# Shaping a minibinder against a Mut7-C RNase domain

The starting design was a 64-residue minibinder that laid its first two helices, and the loop between them, against a Mut7-C RNase domain-containing protein from the TACK group of archaea.

Starting design: PNNYNFTEEKVRRMYDFFLQQFDGDDDYDDDDIKDFVKEMLEGLGADTEEAIQDMMAKFKELRQ

Target: MNRQKFVVDAMLGNIARKLRFFGYDAKYFPNIDDKEIILLAKQEGRVILTRDRALSSKATKEKIQSTVLESLIEVEQIIHIAKYYSIKKFSIDFDKIRCSLCNEKIASIKREDILKKIPIGVKSEEEFWICKKCDKIYWKGTHIEKLVQYTKMLNEKIH

The predicted pose of the binder on its target:
């Protein structure tokens, strides 16, 4: 069973990054035009996330599903997505996280292979993941702990 | 004690790693900086309040 795939309008990069952290395939291109985003959605079976009603109207004419996110508040935008696409719960699962920059799945990596890329204060027992394309390093530090708390708050609001 | 020597290079590496967590966005605040700095200094056994505030000041200087 495949998760819903998204393509996200240029103004919603923050939403793309959060969906990727939740393990969703979410494409985002800051300079994509309406015709290109609709073609991409059609070719790849993606729904369009946008704040632009004109784009949504064009997508409807092409029989492409889209969602207009009316709120300017990220939490409300994510709740709207969850309810509309029947996502009952978000989770942070390192086996499913996608790179926030490029959308590729992250891979486990050993500390000894990234020693020059991490500061000396990172504890020696931490597990690490990397995006092989972007070289972004992930580990279970305070940033992730805050995202876990944010995720719990989102899940409470979904119910 | 917090006698750990923070060269400019070590501070820069720590700061760059912090920024990576936010994908270069300005969507972080002083609490994010403090939490990260505290975590790094705890890993070095150097997490006095004075050391945390000093490192936070260095991060804010680099932010400009």
């Amino acid at each position: 069973m495949n998760r819903q795939k998204f393509v996200v309008d240029a103004m919603l990069g923050n939403i793309a990054r959060k969906l990727r952290f939740f393990g969703y395939d979410a494409k985002y291109f800051p300079n994509i035009d309406d015709k290109e985003i609709i073609l991409l959605a059609k070719q790849e079976g993606r729904v369009i996330l946008t704040r632009d009603r004109a784009l949504s109207s064009k997508a409807t004419k092409e029989k492409i599903q889209s969602t207009v996110l009316e709120s300017l508040i990220e939490v409300e935008q994510i709740i709207h997505i969850a309810k509309y696409y029947s996502i009952k719960k978000f989770s942070i699962d390192f086996d499913k996280i996608r790179c926030s920059l490029c959308n590729e799945k992250i891979a486990s990596i050993k500390r000894e292979d990234i020693l020059k890329k991490i500061p000396i204060g990172v504890k020696s027992e931490e597990e690490f993941w990397i995006c092989k394309k972007c070289d972004k390093i992930y580990w279970k530090g305070t940033h992730i702990e805050k995202l876990v708390q944010y995720t719990k708050m989102l899940n409470e609001k979904i119910h | 004690p917090n006698n750990y020597n923070f060269t400019e290079e070590k501070v820069r590496r720590m700061y760059d790693f912090f920024l990576q967590q936010f994908d270069g966005d300005d969507d972080y605040d002083d609490d994010d900086i403090k939490d990260f700095v505290k975590e790094m200094l705890e890993g070095l056994g150097a997490d006095t309040e004075e050391a945390i505030q000093d490192m936070m000041a260095k991060f804010k200087e680099l932010r400009q």

Binder residues Met14, Phe17, Met40 and Leu44 gathered around a target loop running from Ile118 to Val122, while Phe17 and Phe36 met the target's Trp139. Nearby, the binder's aspartates paired with target Arg17, Lys136 and Lys146.

Every structure and outcome here was computed, and none has experimental backing. Each variant was built on the best design so far, and only predicted improvements were carried forward.

## 1. L44Y

We begin on the binder's second helix, where Leu44 rested against target Ile120 and Gly121. Set against the starting design, the L44Y variant was predicted to be a weaker binder. Tyrosine touched the same residues, so the contacts alone did not explain the loss. Perhaps its larger, more polar ring suited that loop less well.

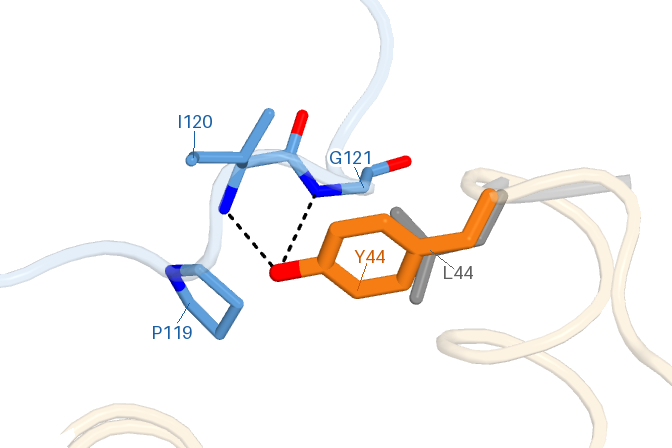
L44Y beside target Pro119, Ile120 and Gly121, with the old side chain gray, the new one orange and target residues blue. Here and below, any dashes link polar atoms that lie close in one sampled model; some don't hold up in repeat predictions, and the text doesn't count them.

## 2. D25P/D31E

Binder Asp25, in the connecting loop, formed a salt bridge with target Arg17, while Asp31, in the second helix, grazed target Lys146. Once D25P/D31E was introduced, predicted binding became neither tighter nor weaker. Proline lost the bridge and Glu31 stayed marginal. The bridge may have been dispensable, or offset by new packing from binder Arg13 and Asp35.

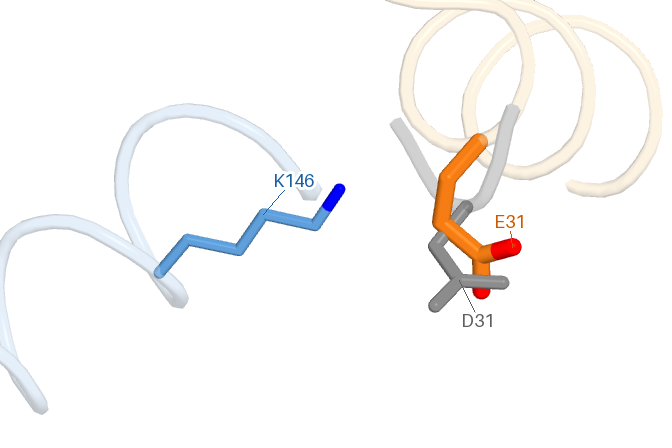
D31E near target Lys146.

## 3. F36N

Phe36, in the binder's second helix, leaned on target Trp139. With F36N, the design was predicted to rank below the start as a binder. No reliable pose emerged, so we can only infer that a small polar amide was a poor substitute for a ring against tryptophan.

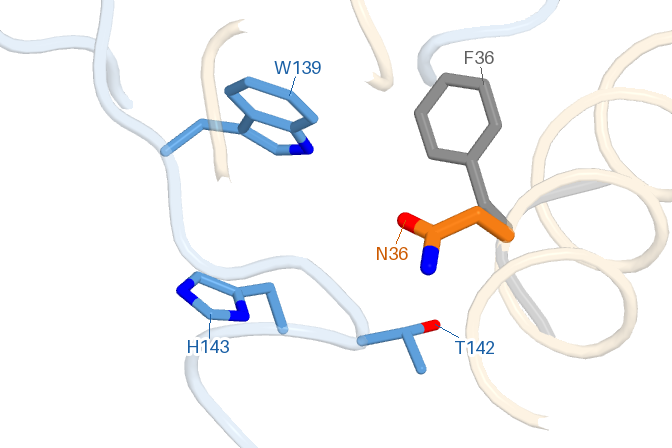
F36N with target Trp139, Thr142 and His143.

## 4. E39Q

One turn along, binder Glu39 lay against target Gly141 and hydrogen-bonded to Thr142, with the target's Glu126 close by. Under E39Q, the modelled interface became far stronger, and this became the best design so far.

Gln39 kept the hydrogen bond to the Thr142 backbone and added packing against Trp139, which also gained a hydrogen bond from binder Gln21. Glutamine has nearly the shape of glutamate without the charge, so the likely benefit was relief from repulsion by Glu126.

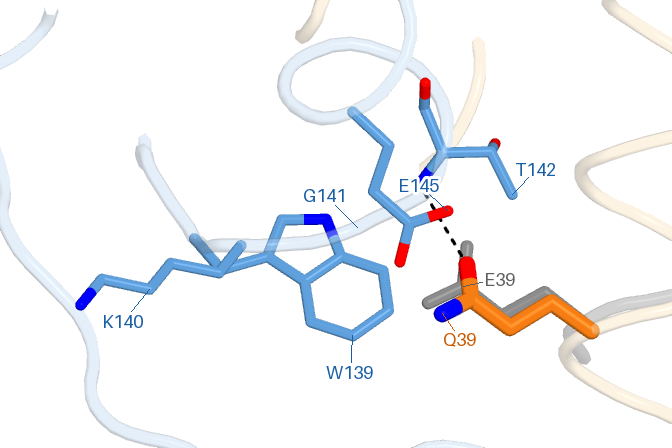
E39Q with target Trp139, Gly141 and Thr142.

## 5. Q20R

Over on the first helix, binder Gln20 touched target Ile137 and hydrogen-bonded to its backbone. Compared with the E39Q design, the Q20R variant was a far weaker binder in the prediction. It could not be placed with confidence. Plausibly, arginine disrupted that hydrogen bond and brought positive charge too near target Lys136.

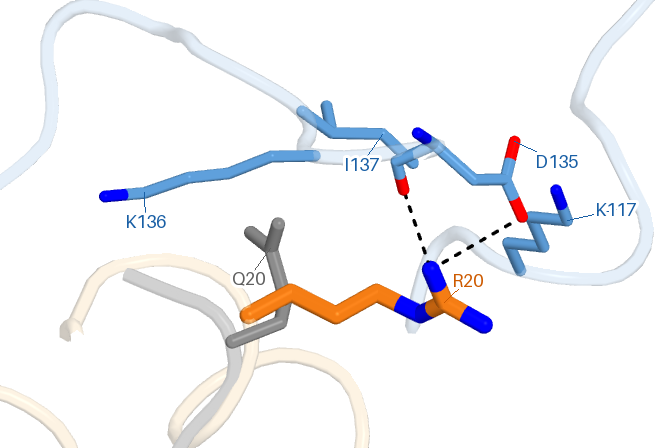
Q20R with target Lys117, Asp135, Lys136 and Ile137.

## 6. M40L/G43N

In the second helix, binder Met40 nestled among target Pro119, Gly121, Val122 and Trp139, while Gly43 only brushed Gly121. Once M40L/G43N was introduced, predicted binding became tighter, and both mutations joined E39Q in the best design so far.

Leu40 kept methionine's partners. Asn43 reached target Gly121 and Lys123, hydrogen-bonding to the Gly121 backbone. That bond is an appealing explanation, but the less flexible leucine may also have helped, and we cannot divide the credit.

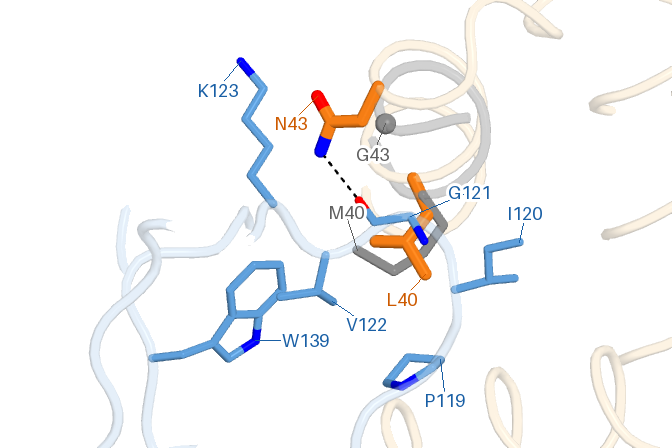
M40L/G43N against target Pro119 through Lys123 and Trp139.

## 7. D31E/A51S

Binder Asp31 lay at the fringe, by target Lys146, and Ala51, in the third helix, had no lasting contact with the target. With D31E/A51S, predicted binding ranked alongside the best design so far. Glu31 still only skimmed the lysine and Ser51 found no partner, which probably explains why little changed.

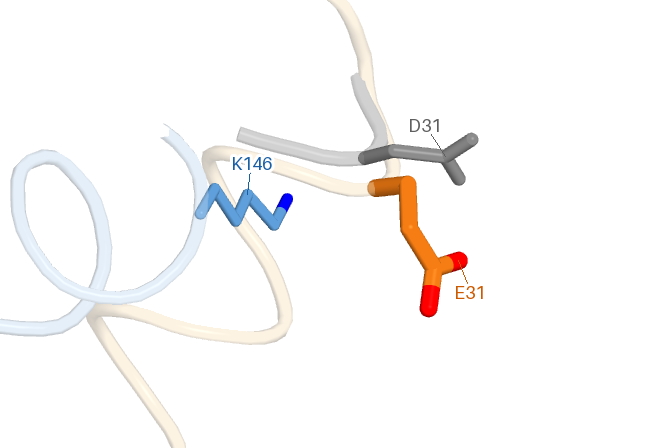
D31E beside target Lys146.

## 8. D31E

Next came D31E alone, at that same glancing contact with target Lys146. The computed interface became neither stronger nor weaker. Glutamate kept the charge and added a little reach, but still hardly met the lysine.

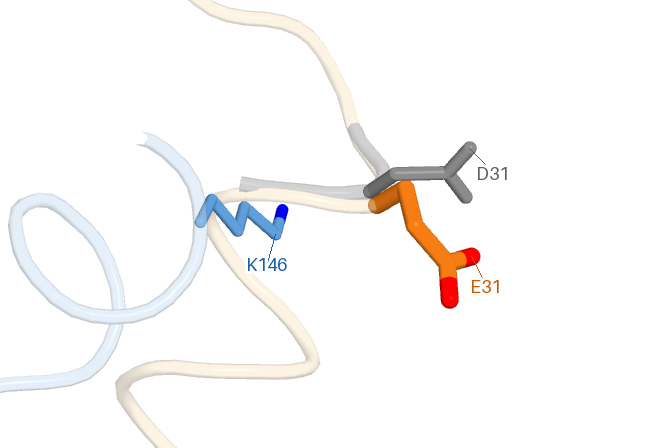
D31E and target Lys146.

## 9. K34R

Lys34 sat in the binder's second helix without a regular partner on the target. Set against the best design so far, the K34R variant was predicted to be an equivalent binder. Arginine found no partner either, so exchanging one positive side chain for another apparently mattered little here.

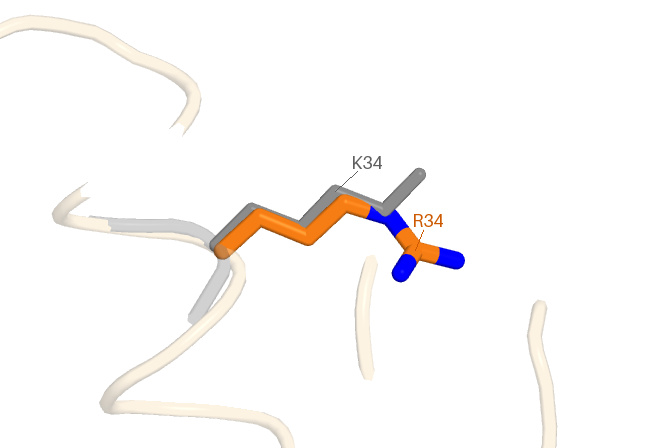
K34R, with no target residue close enough to be drawn.

## 10. F17A

Phe17, in the binder's first helix, lay against target Pro119, Ile137 and Trp139. Once F17A was introduced, modelled binding became far weaker. Alanine reached only Pro119, and neighbouring binder residues lost some contacts while gaining others. The ring had probably filled a hydrophobic hollow between separate stretches of the target chain, which a methyl group could not span.

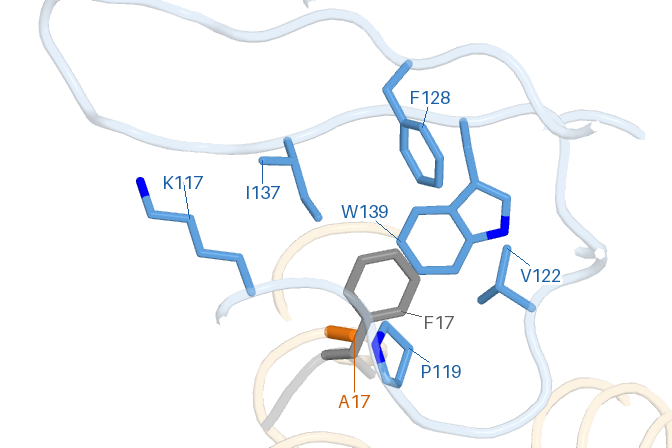
F17A among target Pro119, Val122, Phe128, Ile137 and Trp139.

## 11. R13Q/D27Q

From the first helix, binder Arg13 stretched along target Lys116 through Pro119 and hydrogen-bonded to the Lys116 backbone. Asp27, in the binder's loop, had no stable contact. With R13Q/D27Q, expected binding fell below that of the best design so far.

Gln13 kept the hydrogen bond but packed only against Pro119, and Gln27 remained unengaged. Losing arginine's long contact surface seems the likelier cause, though neither mutation was tried alone.

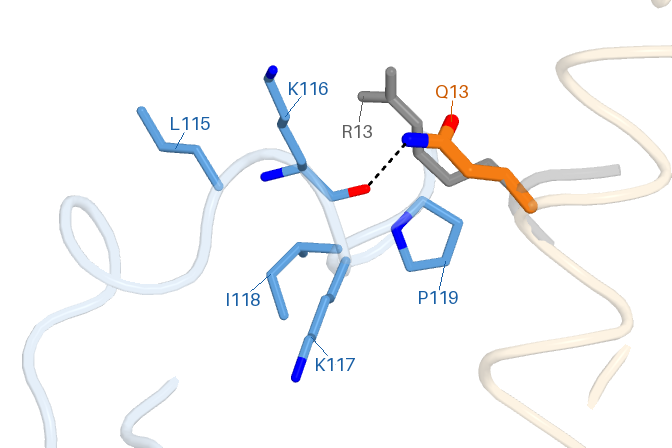
R13Q along target Leu115 through Pro119.

## 12. F6I

Near the binder's N terminus, the loop residue Phe6 touched target Ile120. Under F6I, the predicted interface grew neither stronger nor weaker. Isoleucine kept that contact, suggesting that another hydrophobic side chain could do the ring's job.

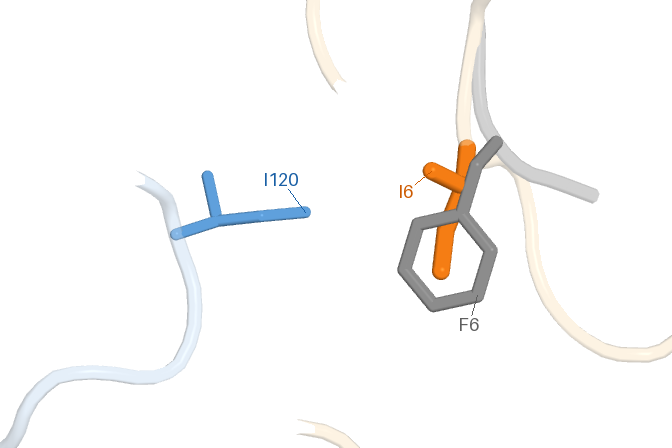
F6I beside target Ile120.

## 13. F22Y/D31E

Phe22, just past the binder's first helix, rested on target His143, and Asp31 scarcely reached target Lys146. The F22Y/D31E variant was computed to bind about as well as the best design so far. Both contacts stayed as they were, so the ring presumably did the same work with or without a hydroxyl.

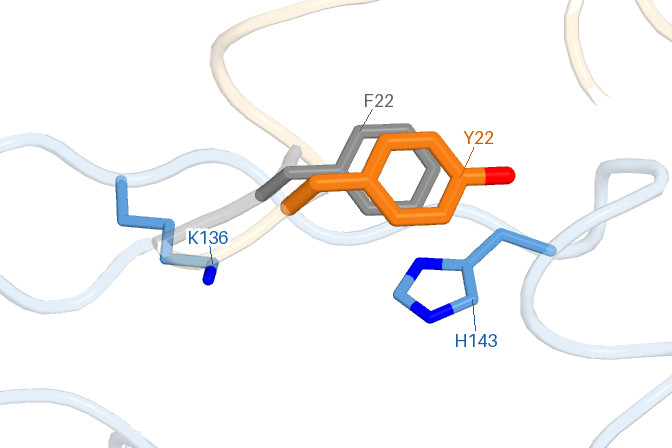
F22Y with target Lys136 and His143.

## 14. L40W

We return to binder Leu40, seated among target Pro119, Gly121, Val122 and Trp139. Once L40W was introduced, the design became a far weaker binder in the model. Tryptophan stayed on Gly121 and hydrogen-bonded to the Ile120 backbone, but lost the other partners, and binder Arg13 shed much of its packing. A space that accepted methionine and leucine was probably too small for an indole.

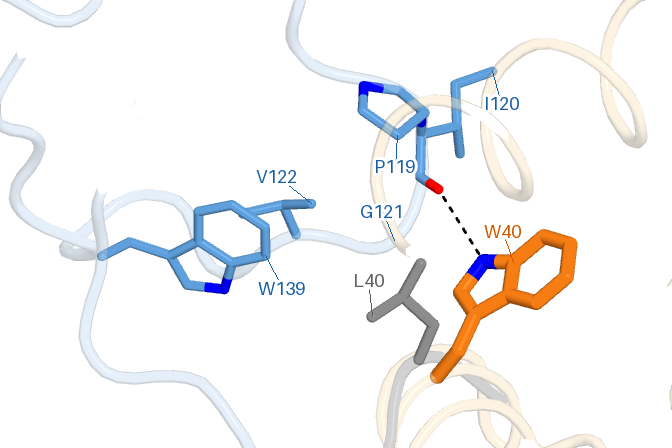
L40W with target Pro119 through Val122 and Trp139.

## 15. R13L/Q20K

Binder Arg13 and Gln20 each held the target's backbone, at Lys116 and Ile137 respectively. With R13L/Q20K, predicted binding ranked far below the best design so far.

There was no trustworthy pose from which to read contacts. Leucine's side chain cannot hydrogen-bond, and lysine repeated the positive charge we saw in Q20R, so either or both could have been responsible.

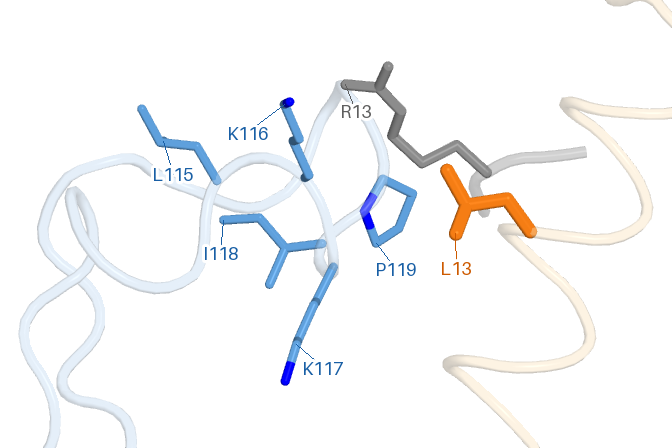
R13L by target Leu115 through Pro119.

## 16. M14A/Q39F

Met14, in the binder's first helix, covered target Pro119 and Ile120, while Gln39 touched target Gly141 and bonded to the Thr142 backbone. Under M14A/Q39F, the modelled interface became far weaker.

Ala14 hardly reached Pro119, and Phe39 lay against target Val122 and Glu126, without the hydrogen bond. Lost hydrophobic cover and a nonpolar ring beside a carboxylate were both plausible costs, and this variant could not separate them.

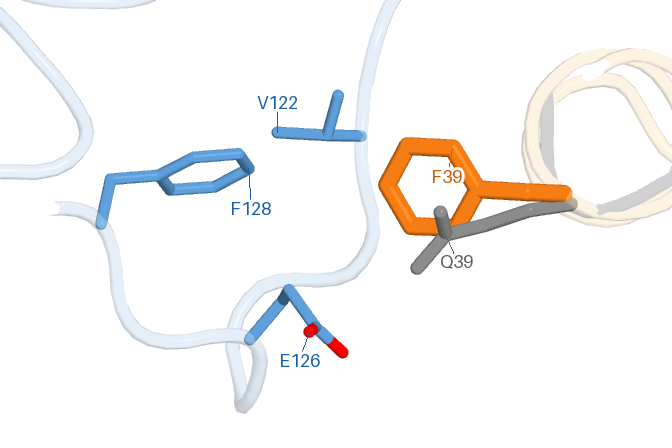
Q39F with target Val122, Glu126 and Phe128, the old binder laid onto the new pose.

## 17. R13E/N43G

Binder Arg13 ran along target Lys116 through Pro119, and Asn43 bonded to the backbone of target Gly121. Against the best design so far, the R13E/N43G variant was predicted to be a far weaker binder.

Both new residues made only fleeting contact, and both backbone hydrogen bonds vanished, so each mutation may have contributed. You might expect glutamate to suit the target's Lys116 and Lys117, but no salt bridge appeared. Unlike arginine, it cannot donate a hydrogen bond to a backbone carbonyl.

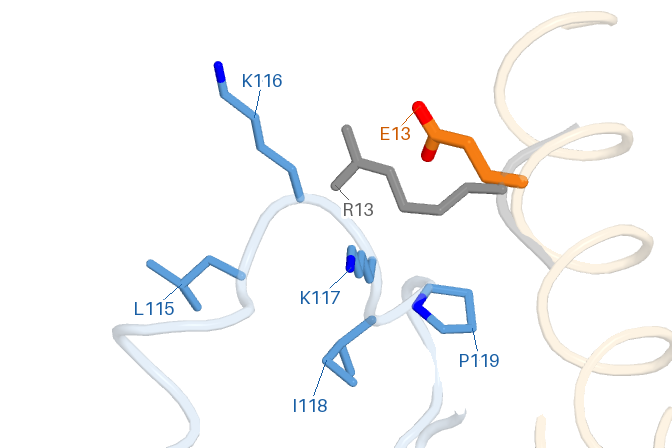
R13E near target Leu115 through Pro119.

## 18. Q20E/Q39Y

Binder Gln20 and Gln39 hydrogen-bonded to the target's backbone at Ile137 and Thr142. Once Q20E/Q39Y was introduced, expected binding was neither tighter nor weaker, and the pair was not kept.

Glu20 preserved the Ile137 contacts. Tyr39 gave up the Thr142 bond but packed more broadly and hydrogen-bonded to target Glu126 and the Lys123 backbone. Its hydroxyl may have suited this polar spot better than phenylalanine's bare ring, although opposing effects of the two mutations could also have cancelled.

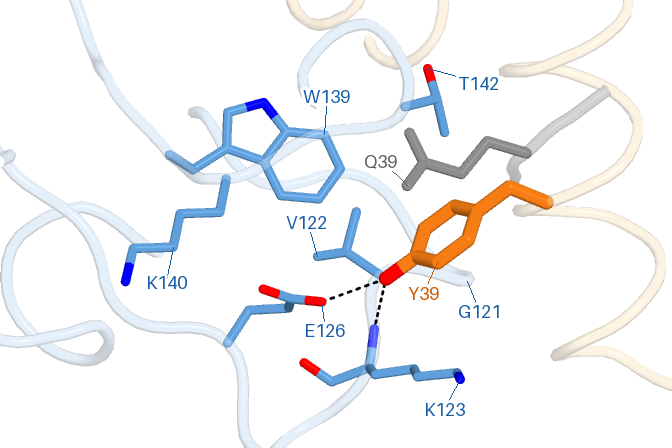
Q39Y with target Val122, Lys123, Glu126, Trp139 and Thr142.

## The final design and what this target wants

The best design overall carried E39Q/M40L/G43N. It was predicted to bind far better than the start, with a confidently modelled interface.

Final design: PNNYNFTEEKVRRMYDFFLQQFDGDDDYDDDDIKDFVKQLLENLGADTEEAIQDMMAKFKELRQ

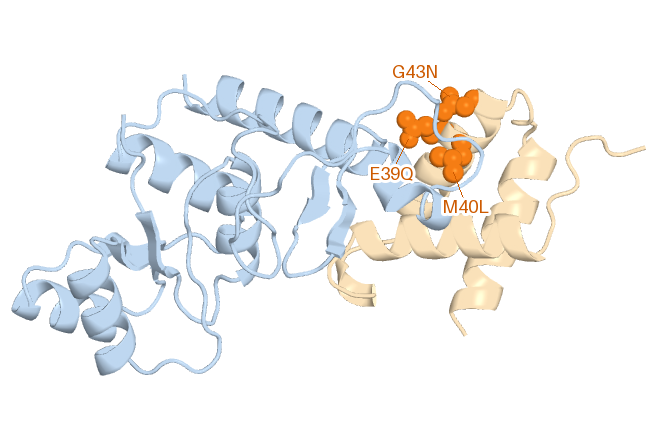
The final complex, with the target pale blue, the binder pale orange and the E39Q/M40L/G43N side chains as orange spheres.

So what should we take away? The predictions favor a well-fitted hydrophobic centre over the target's Pro119 loop and Trp139. On the binder, that means aromatic rings at 17 and 36, medium-sized aliphatic side chains at 40 and 44, and probably methionine's bulk at 14. Replacing those rings with small residues, or those leucines with large aromatics, weakened predicted binding.

Around that centre, they favor side chains that hydrogen-bond to the target's backbone: Arg13, Gln20, Gln39 and Asn43, though the evidence at 13 and 43 came only from paired mutations. The clearest gain came from a neutral, polar residue at 39. The predictions argue against negative charge there, beside target Glu126, against positive charge at 20, and probably against giving up arginine at 13. Conservative changes at binder positions 6, 22, 31 and 34 made little difference.